Researcher: The target is the type I-E CRISPR-associated protein Cse2/CasB from Salinibacter.

Target sequence: MSTESQTEADWDNLTDGLWQMYERLGNGDQAELRRGLPSEPFWRMLGYIGREDVHEDDLSKWQTLIQCIALSGYEGTPFGVALWRMGASEERPEQPGYSKQRLKRLLEADDDQLPTLLRHTAKQMRSADQSANWNAARKLLFYDGDSAEKARLRIAQQYYTYTTHSNQDDSTDE

Starting nanobody, numbered sequentially: EVQLVESGGGVVQPGGSLRLSCVASRINVRFFPIAWYRQTPGNQRDWLATIDFLGRTDYADSVKGRFTVSRDNAKNTVYLQMNSLRPEDTALYYCRDEFLGYWGQGTLVTVSS

A model of the two together, with the target as the first chain:
């Protein structure tokens, strides 16, 4: 009997899985992960992701992704929607919480800048008590070419479509 | 508190088959690596197989080709399908959450002619 049909969809659930593992850790381990430390719980999580899929050249990307999830938390809210609605000013509800200028910088970031911008975004989300679906950030960190561009466009679509459809209920798109 | 409950053990003749089940509560097997171990009297528990949260599997050489680990996420259950059983497979079988380290209570498998 083979495994339950593993597909590309399982990789799309990776960030949810990382969050599930994080939630079960003790407070000290959680604090280390929020600091981005390559401590024992970090290596334990990587060990169970898959030895063949964790390359040494990508360790900083894994550190960034796990730190972001630890800081902000995970939920099903699409990443671009979370950016728009995080901690938006109650005094100006038609304006996004994460500015359009910051979104542009994030989506235009090269490989050297992207980790820093994502960590700053996660800290902003934490301050605003906003979680998100971090799978989009995983794709930004790990994909190149057309796949990375699709991830950027998807985030932009989520962000700007929410602005365009102010009465849309984000909980319905499962 | 995580609970893992094994079942499906019993007595079987050499060459026979059994399917063991590991039902989890308070964790979702979809997101945690679950492994099977076995123990004979006087020995340490031997690792047999693991299914990771991406659904990939790994096996000890002693059981490769005869045992298959799988899962059903809807039932929150991990299975060990054991084929071509031999008397030396007689043992207490445990499942374990490899990330958090929780063990089940074990289920006994006896292979005898």
């Amino acid at each position: 009997m083979s495994t339950e049909s593993q597909t590309e969809a399982d990789w799309d659930n990776l960030t949810d899985g990382l969050w599930q593992m994080y939630e079960r850790l003790g407070n000290g381990d959680q604090a280390e992960l929020r600091r981005g430390l390559p401590s024992e719980p970090f290596w334990r999580m990587l060990g169970y992701i898959g030895r063949e899929d964790v390359h040494e050249d990508d360790l900083s990307k894994w550190q960034t992704l796990i730190q972001c999830i630890a800081l902000s938390g995970y939920e099903g809210t699409p990443f671009g929607v979370a950016l728009w609605r995080m901690g938006a000013s109650e005094e100006r509800p038609e304006q996004p919480g994460y500015s359009k200028q910051r979104l542009k910088r994030l989506l235009e970031a090269d490989d050297d800048q992207l980790p820093t911008l994502l960590r700053h975004t996660a800290k902003q989300m934490r301050s605003a008590d906003q979680s998100a679906n971090w799978n989009a950030a995983r794709k930004l960190l790990f994909y190149d070419g057309d796949s990375a561009e699709k991830a950027r466009l998807r985030i932009a679509q989520q962000y700007y479509t929410y602005t365009t459809h102010s009465n849309q209920d984000d909980s319905t798109d499962e | 508190e995580v609970q893992l409950v094994e079942s499906g053990g019993g007595v079987v003749q050499p060459g026979g088959s059994l399917r063991l089940s590991c039902v989890a509560s308070r964790i979702n097997v979809r997101f945690f690596p679950i492994a099977w171990y076995r123990q004979t009297p006087g020995n340490q528990r031997d690792w047999l197989a693991t299914i990771d949260f991406l659904g990939r599997t790994d096996y000890a050489d002693s059981v490769k080709g005869r045992f298959t680990v799988s899962r059903d996420n809807a039932k929150n259950t991990v299975y060990l399908q054991m084929n071509s059983l031999r008397p030396e497979d007689t043992a207490l079988y445990y499942c374990r959450d490899e990330f958090l380290g929780y063990w089940g209570q074990g289920t006994l498998v006896t292979v005898s002619s």

Modeller: All structures here are computed, so every effect on binding is a prediction rather than a measurement.

Researcher: The first trial is Phe31→Leu, in the binder's CDR1. What does Phe31 touch?

Modeller: The starting design has no reliable placement on the target, so its contacts are unknown. The swap is predicted to destabilize the complex. The leucine variant can't be placed either, and we keep phenylalanine.

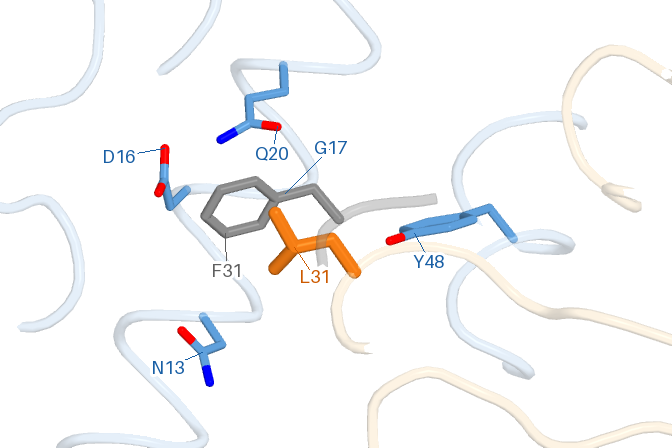
Binder swap Phe31→Leu, with the old side chain gray, the new one orange, and target Asn13, Asp16, Gly17, Gln20 and Tyr48 blue. In every panel, a dashed line is a polar contact in that particular model; the text counts only contacts that most of the models share.

Researcher: What about Glu98→Val, removing a charge from CDR3?

Modeller: Glu98 has no known partner. Valine is predicted to destabilize the complex, and with the binding position still uncertain, no contact explains why.

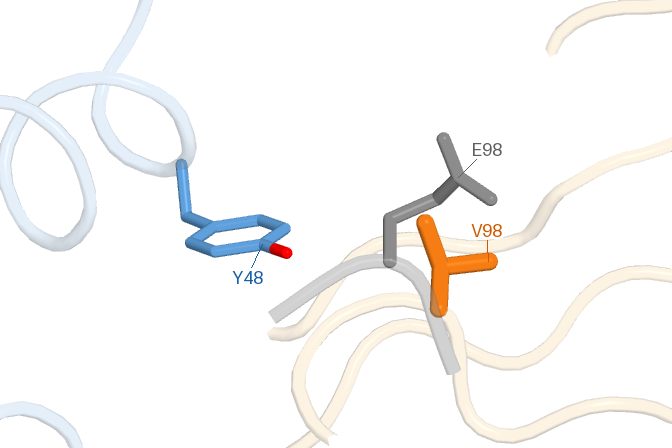
Binder swap Glu98→Val with target Tyr48.

Researcher: Leu100→Phe puts an aromatic ring into CDR3.

Modeller: Leu100's contacts are also unresolved. The prediction is a less stable complex. The bulkier side chain brings no clear docking arrangement, so leucine stays.

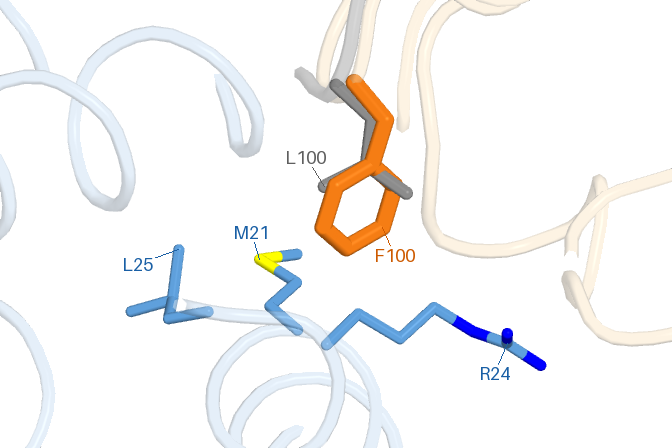
Binder swap Leu100→Phe with target Met21, Arg24 and Leu25.

Researcher: And a positive charge at that position, Leu100→Arg?

Modeller: That too is predicted to destabilize the complex. Placement remains doubtful, so I can't attribute the loss to a particular neighbor.

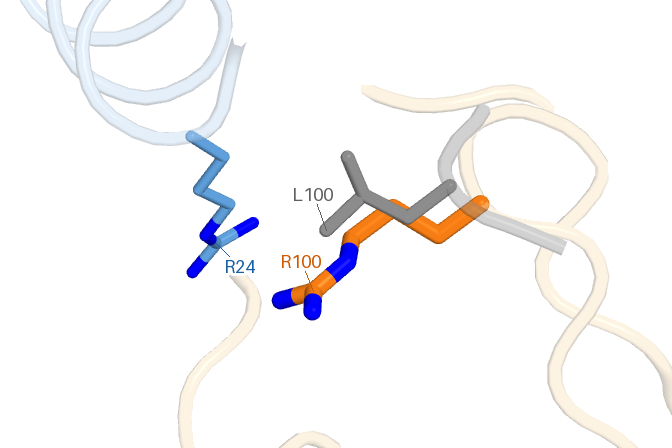
Binder swap Leu100→Arg with target Arg24.

Researcher: Next door is Phe99→Leu, still hydrophobic but smaller.

Modeller: I can't assign contacts to Phe99 in this design. Predicted stability falls with leucine. Losing the ring's surface could matter, but neither model is dependable enough to show it.

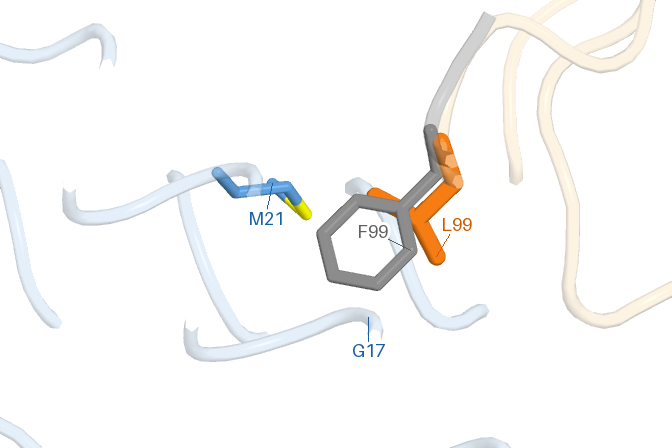
Binder swap Phe99→Leu with target Gly17 and Met21, the old binder overlaid on the new pose.

Researcher: In CDR2, what does Arg56→Leu do?

Modeller: Arg56 has no established contacts, and replacing it leaves predicted stability about the same. The binder's position stays undefined, and we retain arginine.

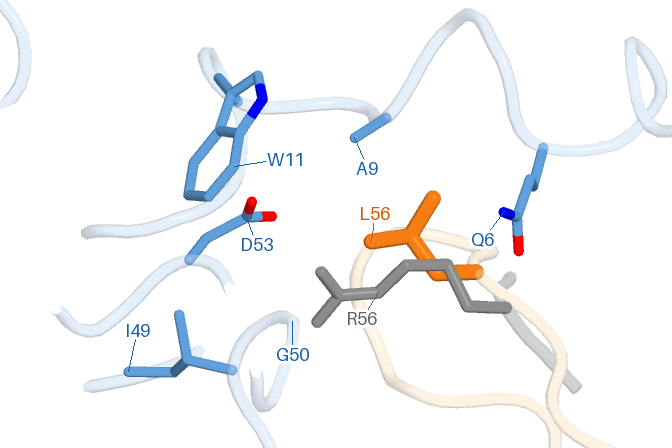
Binder swap Arg56→Leu with target Ile49, Gly50 and Asp53 among the residues drawn.

Researcher: Pro33→Asp trades a rigid CDR1 residue for an acidic one.

Modeller: The proline's partners are unknown. Aspartate is predicted to destabilize the complex, again without a trustworthy placement. Proline may help hold the loop's shape, though that is only general chemistry.

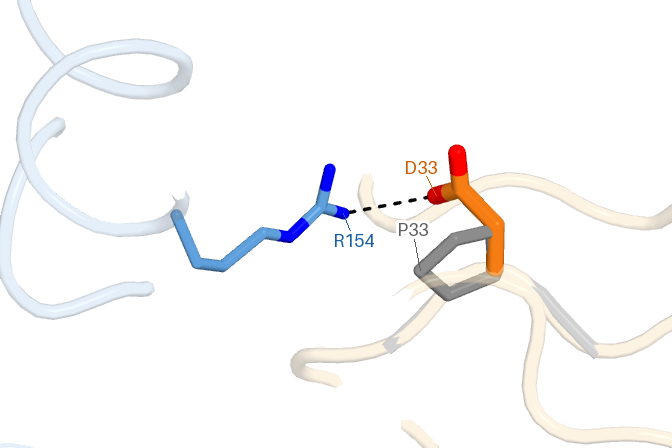
Binder swap Pro33→Asp with target Arg154, the old binder overlaid on the new pose.

Researcher: Back at the binder's position 31, how does Phe31→Arg fare?

Modeller: Against the still unplaced phenylalanine, arginine lowers predicted stability. It gives no credible interface to interpret.

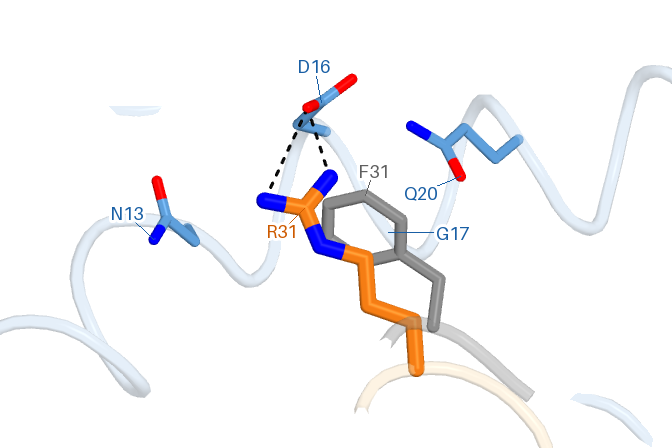
Binder swap Phe31→Arg with target Asn13, Asp16, Gly17 and Gln20.

Researcher: Phe31→Met, then, a flexible hydrophobic side chain?

Modeller: Methionine is predicted to destabilize the complex as well. Its location on the target is just as uncertain, so the starting sequence remains the working design.

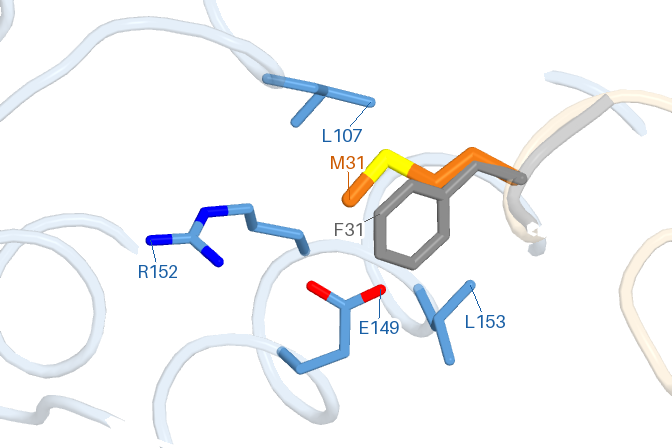
Binder swap Phe31→Met with target Leu107, Glu149, Arg152 and Leu153, the old binder overlaid on the new pose.

Researcher: And Phe31→Tyr, which adds a hydroxyl to the ring?

Modeller: This swap is predicted to stabilize the complex, and it joins the working design. The binder now has a well-defined position. Tyr31 lies against the target's helical Asp16, Gly17 and Gln20 and hydrogen-bonds to Asp16. Glycine leaves room on a helix for a flat ring, while a hydroxyl suits the polar surroundings. Leucine, arginine, methionine and phenylalanine each lack that combination, which may explain the preference.

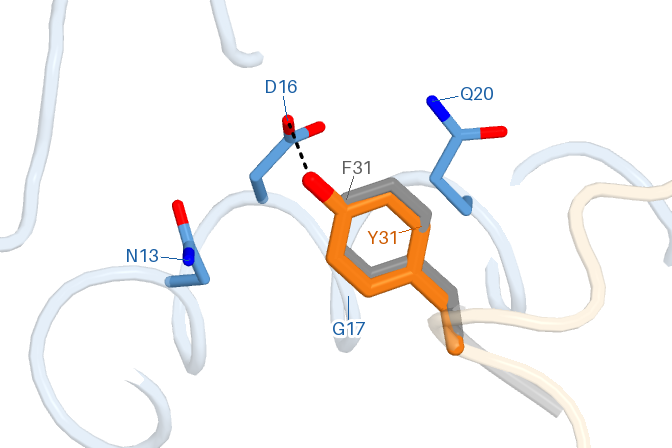
Binder swap Phe31→Tyr with target Asn13, Asp16, Gly17 and Gln20.

Researcher: From that design, the next trial is Arg56→Lys. What is Arg56 doing now?

Modeller: It hydrogen-bonds to the backbone of the target's Ile49. Lysine makes essentially no difference to predicted stability. It forms a salt bridge with target Asp53 instead, so one polar contact probably offsets the other. Arg56 stays.

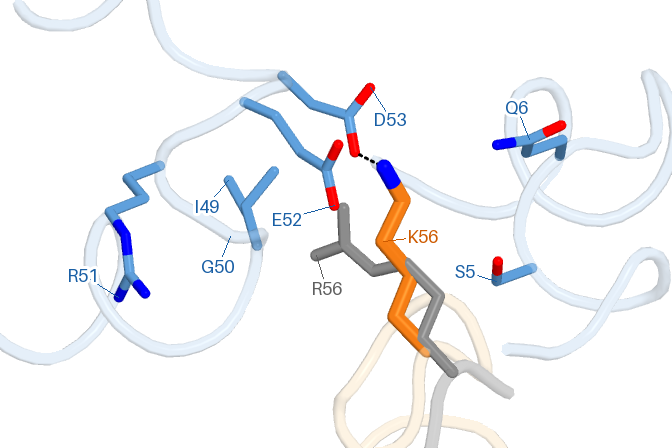
Binder swap Arg56→Lys with target Ile49, Glu52 and Asp53 among the residues drawn.

Researcher: What about Leu100→Arg again, this time with Tyr31 present?

Modeller: Here Leu100 rests against the target's Arg24. The swap is predicted to destabilize the complex severely, and the binder loses its defined position. Putting one positive charge beside another is a plausible cause. Since phenylalanine also fared poorly earlier, leucine's size and shape may matter too.

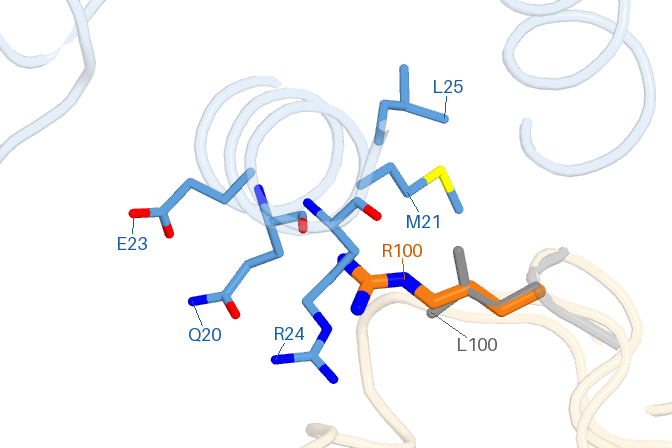
Binder swap Leu100→Arg with target Gln20, Met21, Glu23, Arg24 and Leu25, the variant overlaid on the earlier design's pose.

Researcher: Asp52→Lys reverses a charge in CDR2. How involved is that aspartate?

Modeller: It only grazes the target's Tyr48. Lysine is predicted to stabilize the complex greatly, and we carry it forward. Lys52 lies against Tyr48, and the interface rearranges. The binder's Phe53 gains a hydrogen bond between its backbone and Tyr48's, Leu54 reaches target Asp53, and Tyr31 reaches target Asn13. Meanwhile, binder Arg56 loses its bond to Ile49, Glu98 its backbone bond to Tyr48, and Phe99 its contact with Tyr48.

Removing a negative charge near the target's acidic Glu52 and Asp53 probably lets CDR2 settle in, while lysine's long chain can cover the aromatic ring.

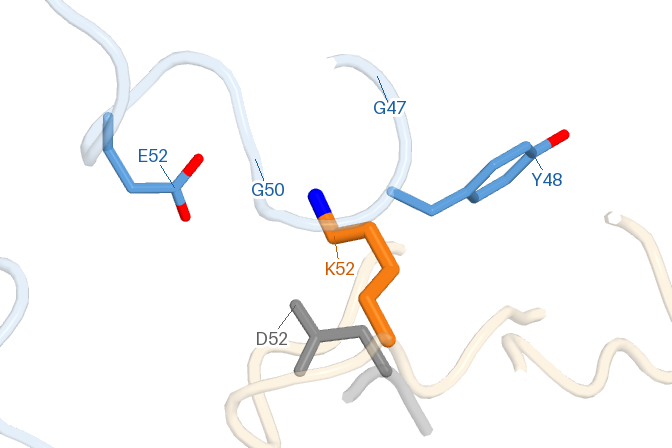
Binder swap Asp52→Lys with target Gly47, Tyr48, Gly50 and Glu52.

Researcher: Then comes Leu54→Arg, in the same loop.

Modeller: Leu54 touches the target's Asp10, Trp11 and Asp53. Predicted stability rises with arginine, so it enters the working design. Arg54 keeps contact with Asp10 and Trp11, adds Thr7, and forms a salt bridge with Asp53. It likely suits this spot because its chain can pack like leucine while its charged tip answers the acid.

Elsewhere, binder Arg30 gains a backbone hydrogen bond to target Tyr48, and Lys52 meets Gly50. Phe53 gains contact with Asp10 and loses Gly17. Tyr31 gives up Asp16 entirely, so that hydrogen bond appears dispensable.

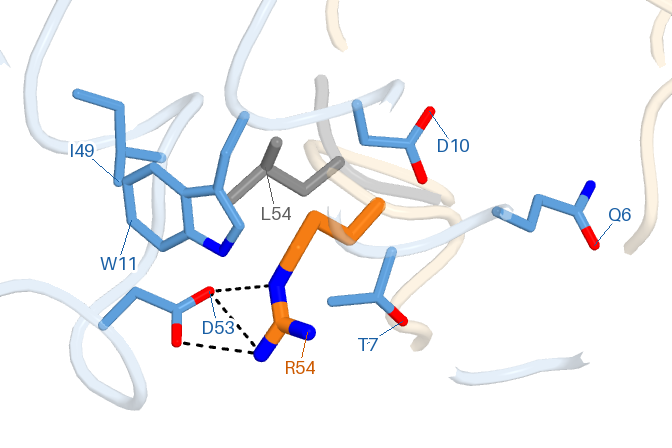
Binder swap Leu54→Arg with target Thr7, Asp10, Trp11 and Asp53 among the residues drawn.

Researcher: How about Arg56→Asn, shorter and neutral?

Modeller: By now Arg56 leans on the target's Glu52 and pairs with its Asp53. Asparagine is predicted to destabilize the complex. It still touches Glu52 but loses the salt bridge. Reach and positive charge seem useful here, consistent with lysine's earlier tie. Leucine also tied, but before the binder had a defined position.

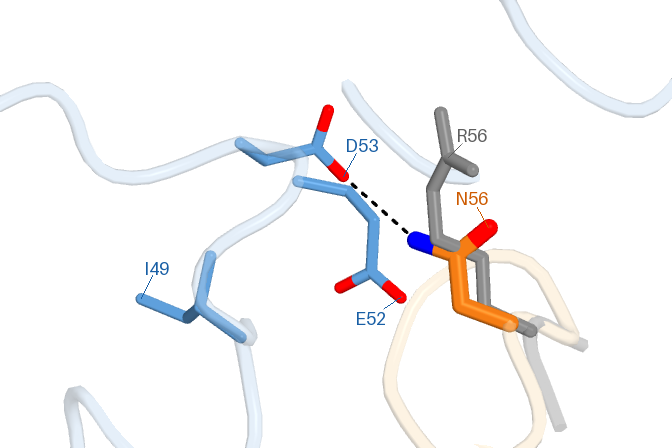
Binder swap Arg56→Asn with target Ile49, Glu52 and Asp53.

Researcher: Phe53→Trp enlarges a CDR2 ring. Where does Phe53 sit?

Modeller: It nestles among the target's Asp10, Trp11, Leu14, Tyr48 and Ile49, with its backbone hydrogen-bonded to Tyr48's. A large loss of stability is predicted for tryptophan. It touches the same residues, but that backbone bond disappears. So do binder Arg30's bond to Tyr48 and Lys52's contacts with Tyr48 and Gly50. The larger ring probably props the loops away from the target, so we keep phenylalanine.

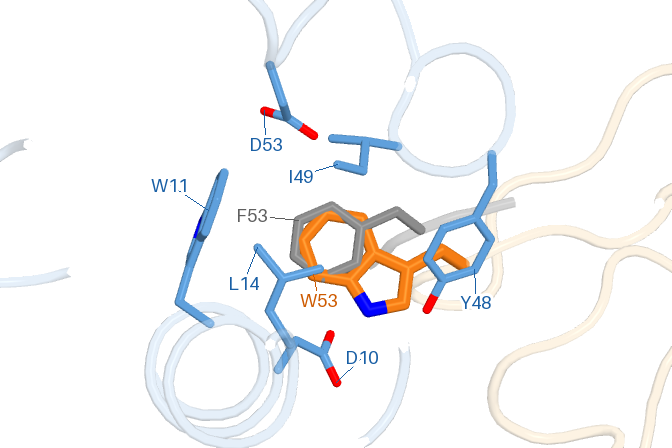
Binder swap Phe53→Trp with target Asp10, Trp11, Leu14, Tyr48, Ile49 and Asp53.

Researcher: And Phe99→Tyr, adding a hydroxyl in CDR3?

Modeller: Phe99 sits among the target's Met21, Leu25, Arg44 and Met45, and makes a backbone hydrogen bond to Arg44. Tyrosine is predicted to destabilize the complex sharply. It keeps those neighbors and bonds to Met21's backbone, while binder Tyr31 regains its bond to Asp16. However, the Arg44 bond is lost, along with Arg30's bond and Lys52's contact with target Tyr48.

Accommodating a hydroxyl in this largely hydrophobic site may shift the whole binder. With leucine also unfavorable earlier, a plain aromatic ring seems the best fit.

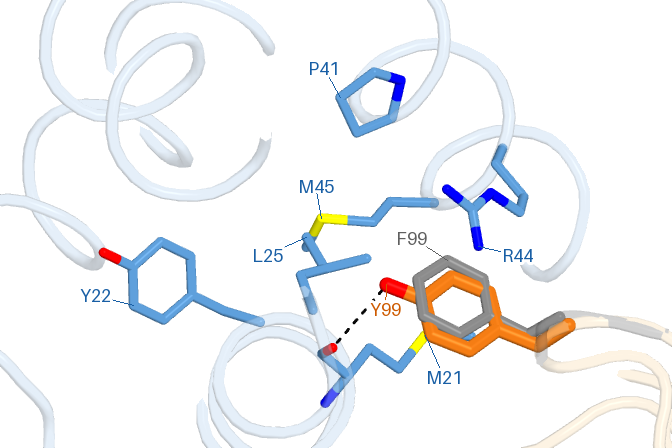
Binder swap Phe99→Tyr with target Met21, Tyr22, Leu25, Pro41, Arg44 and Met45.

Researcher: What happens with Arg30→Val, in CDR1?

Modeller: Arg30 has a salt bridge with the target's Asp10, plus that backbone bond to Tyr48. Predicted stability is about unchanged. Valine keeps the backbone bond and loses the salt bridge, which suggests this charge pair contributes little. Arg30 is retained.

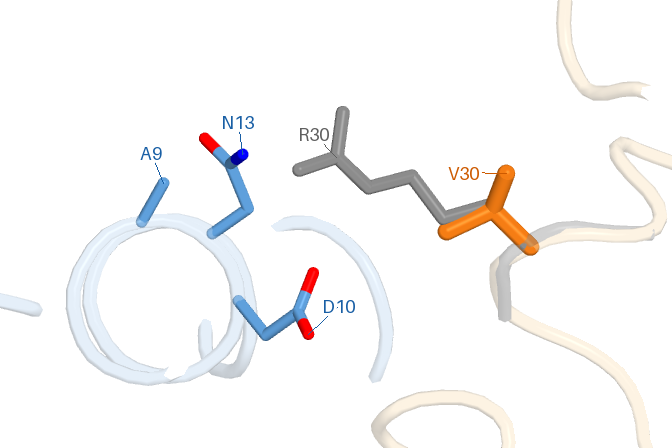
Binder swap Arg30→Val with target Ala9, Asp10 and Asn13.

Researcher: Which design is best overall?

Modeller: The one carrying Phe31→Tyr, Asp52→Lys and Leu54→Arg. It is predicted to form a far more stable complex than the start, with a confidently modelled interface.

Final sequence: EVQLVESGGGVVQPGGSLRLSCVASRINVRYFPIAWYRQTPGNQRDWLATIKFRGRTDYADSVKGRFTVSRDNAKNTVYLQMNSLRPEDTALYYCRDEFLGYWGQGTLVTVSS

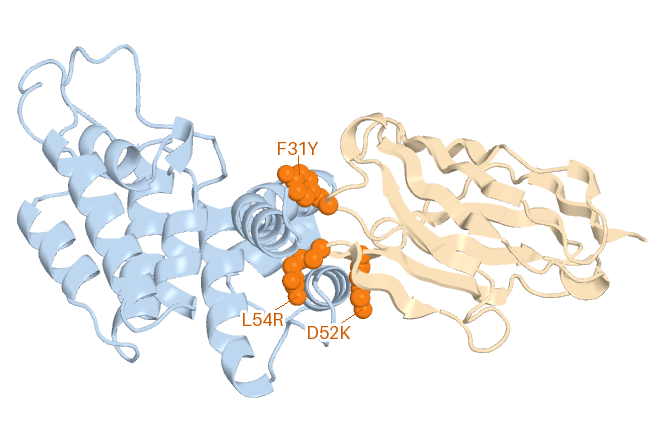
The whole final complex, with the target pale blue, the binder pale orange, and side chains that differ from the start as orange spheres.

Researcher: So what does this target want from a binder?

Modeller: The predictions favor phenylalanines at binder positions 53 and 99, the former against the target's Trp11, Leu14, Tyr48 and Ile49, the latter against Met21, Leu25, Arg44 and Met45. They favor tyrosine at 31, over the target's Asn13, Gly17 and Gln20, and leucine at 100, beside Arg24. The binder's Phe32 and Pro33 add packing against Gln20, Met21 and Arg24, and against Tyr48, respectively.

In CDR2, they favor long, positive side chains at 52, 54 and 56, facing the target's acidic loop. In the final model, Lys52 pairs with target Glu52 despite nearby Arg51, while Arg54 and Arg56 pair with target Asp53. Binder position 30 looks more tolerant.

They disfavor an acid at binder positions 33 or 52, arginine at 100, a short neutral residue at 56, and larger rings at 53 or 99. Preserving the snug fit around the target's Tyr48, including its backbone hydrogen bond with Phe53, appears to matter more than adding a polar contact elsewhere.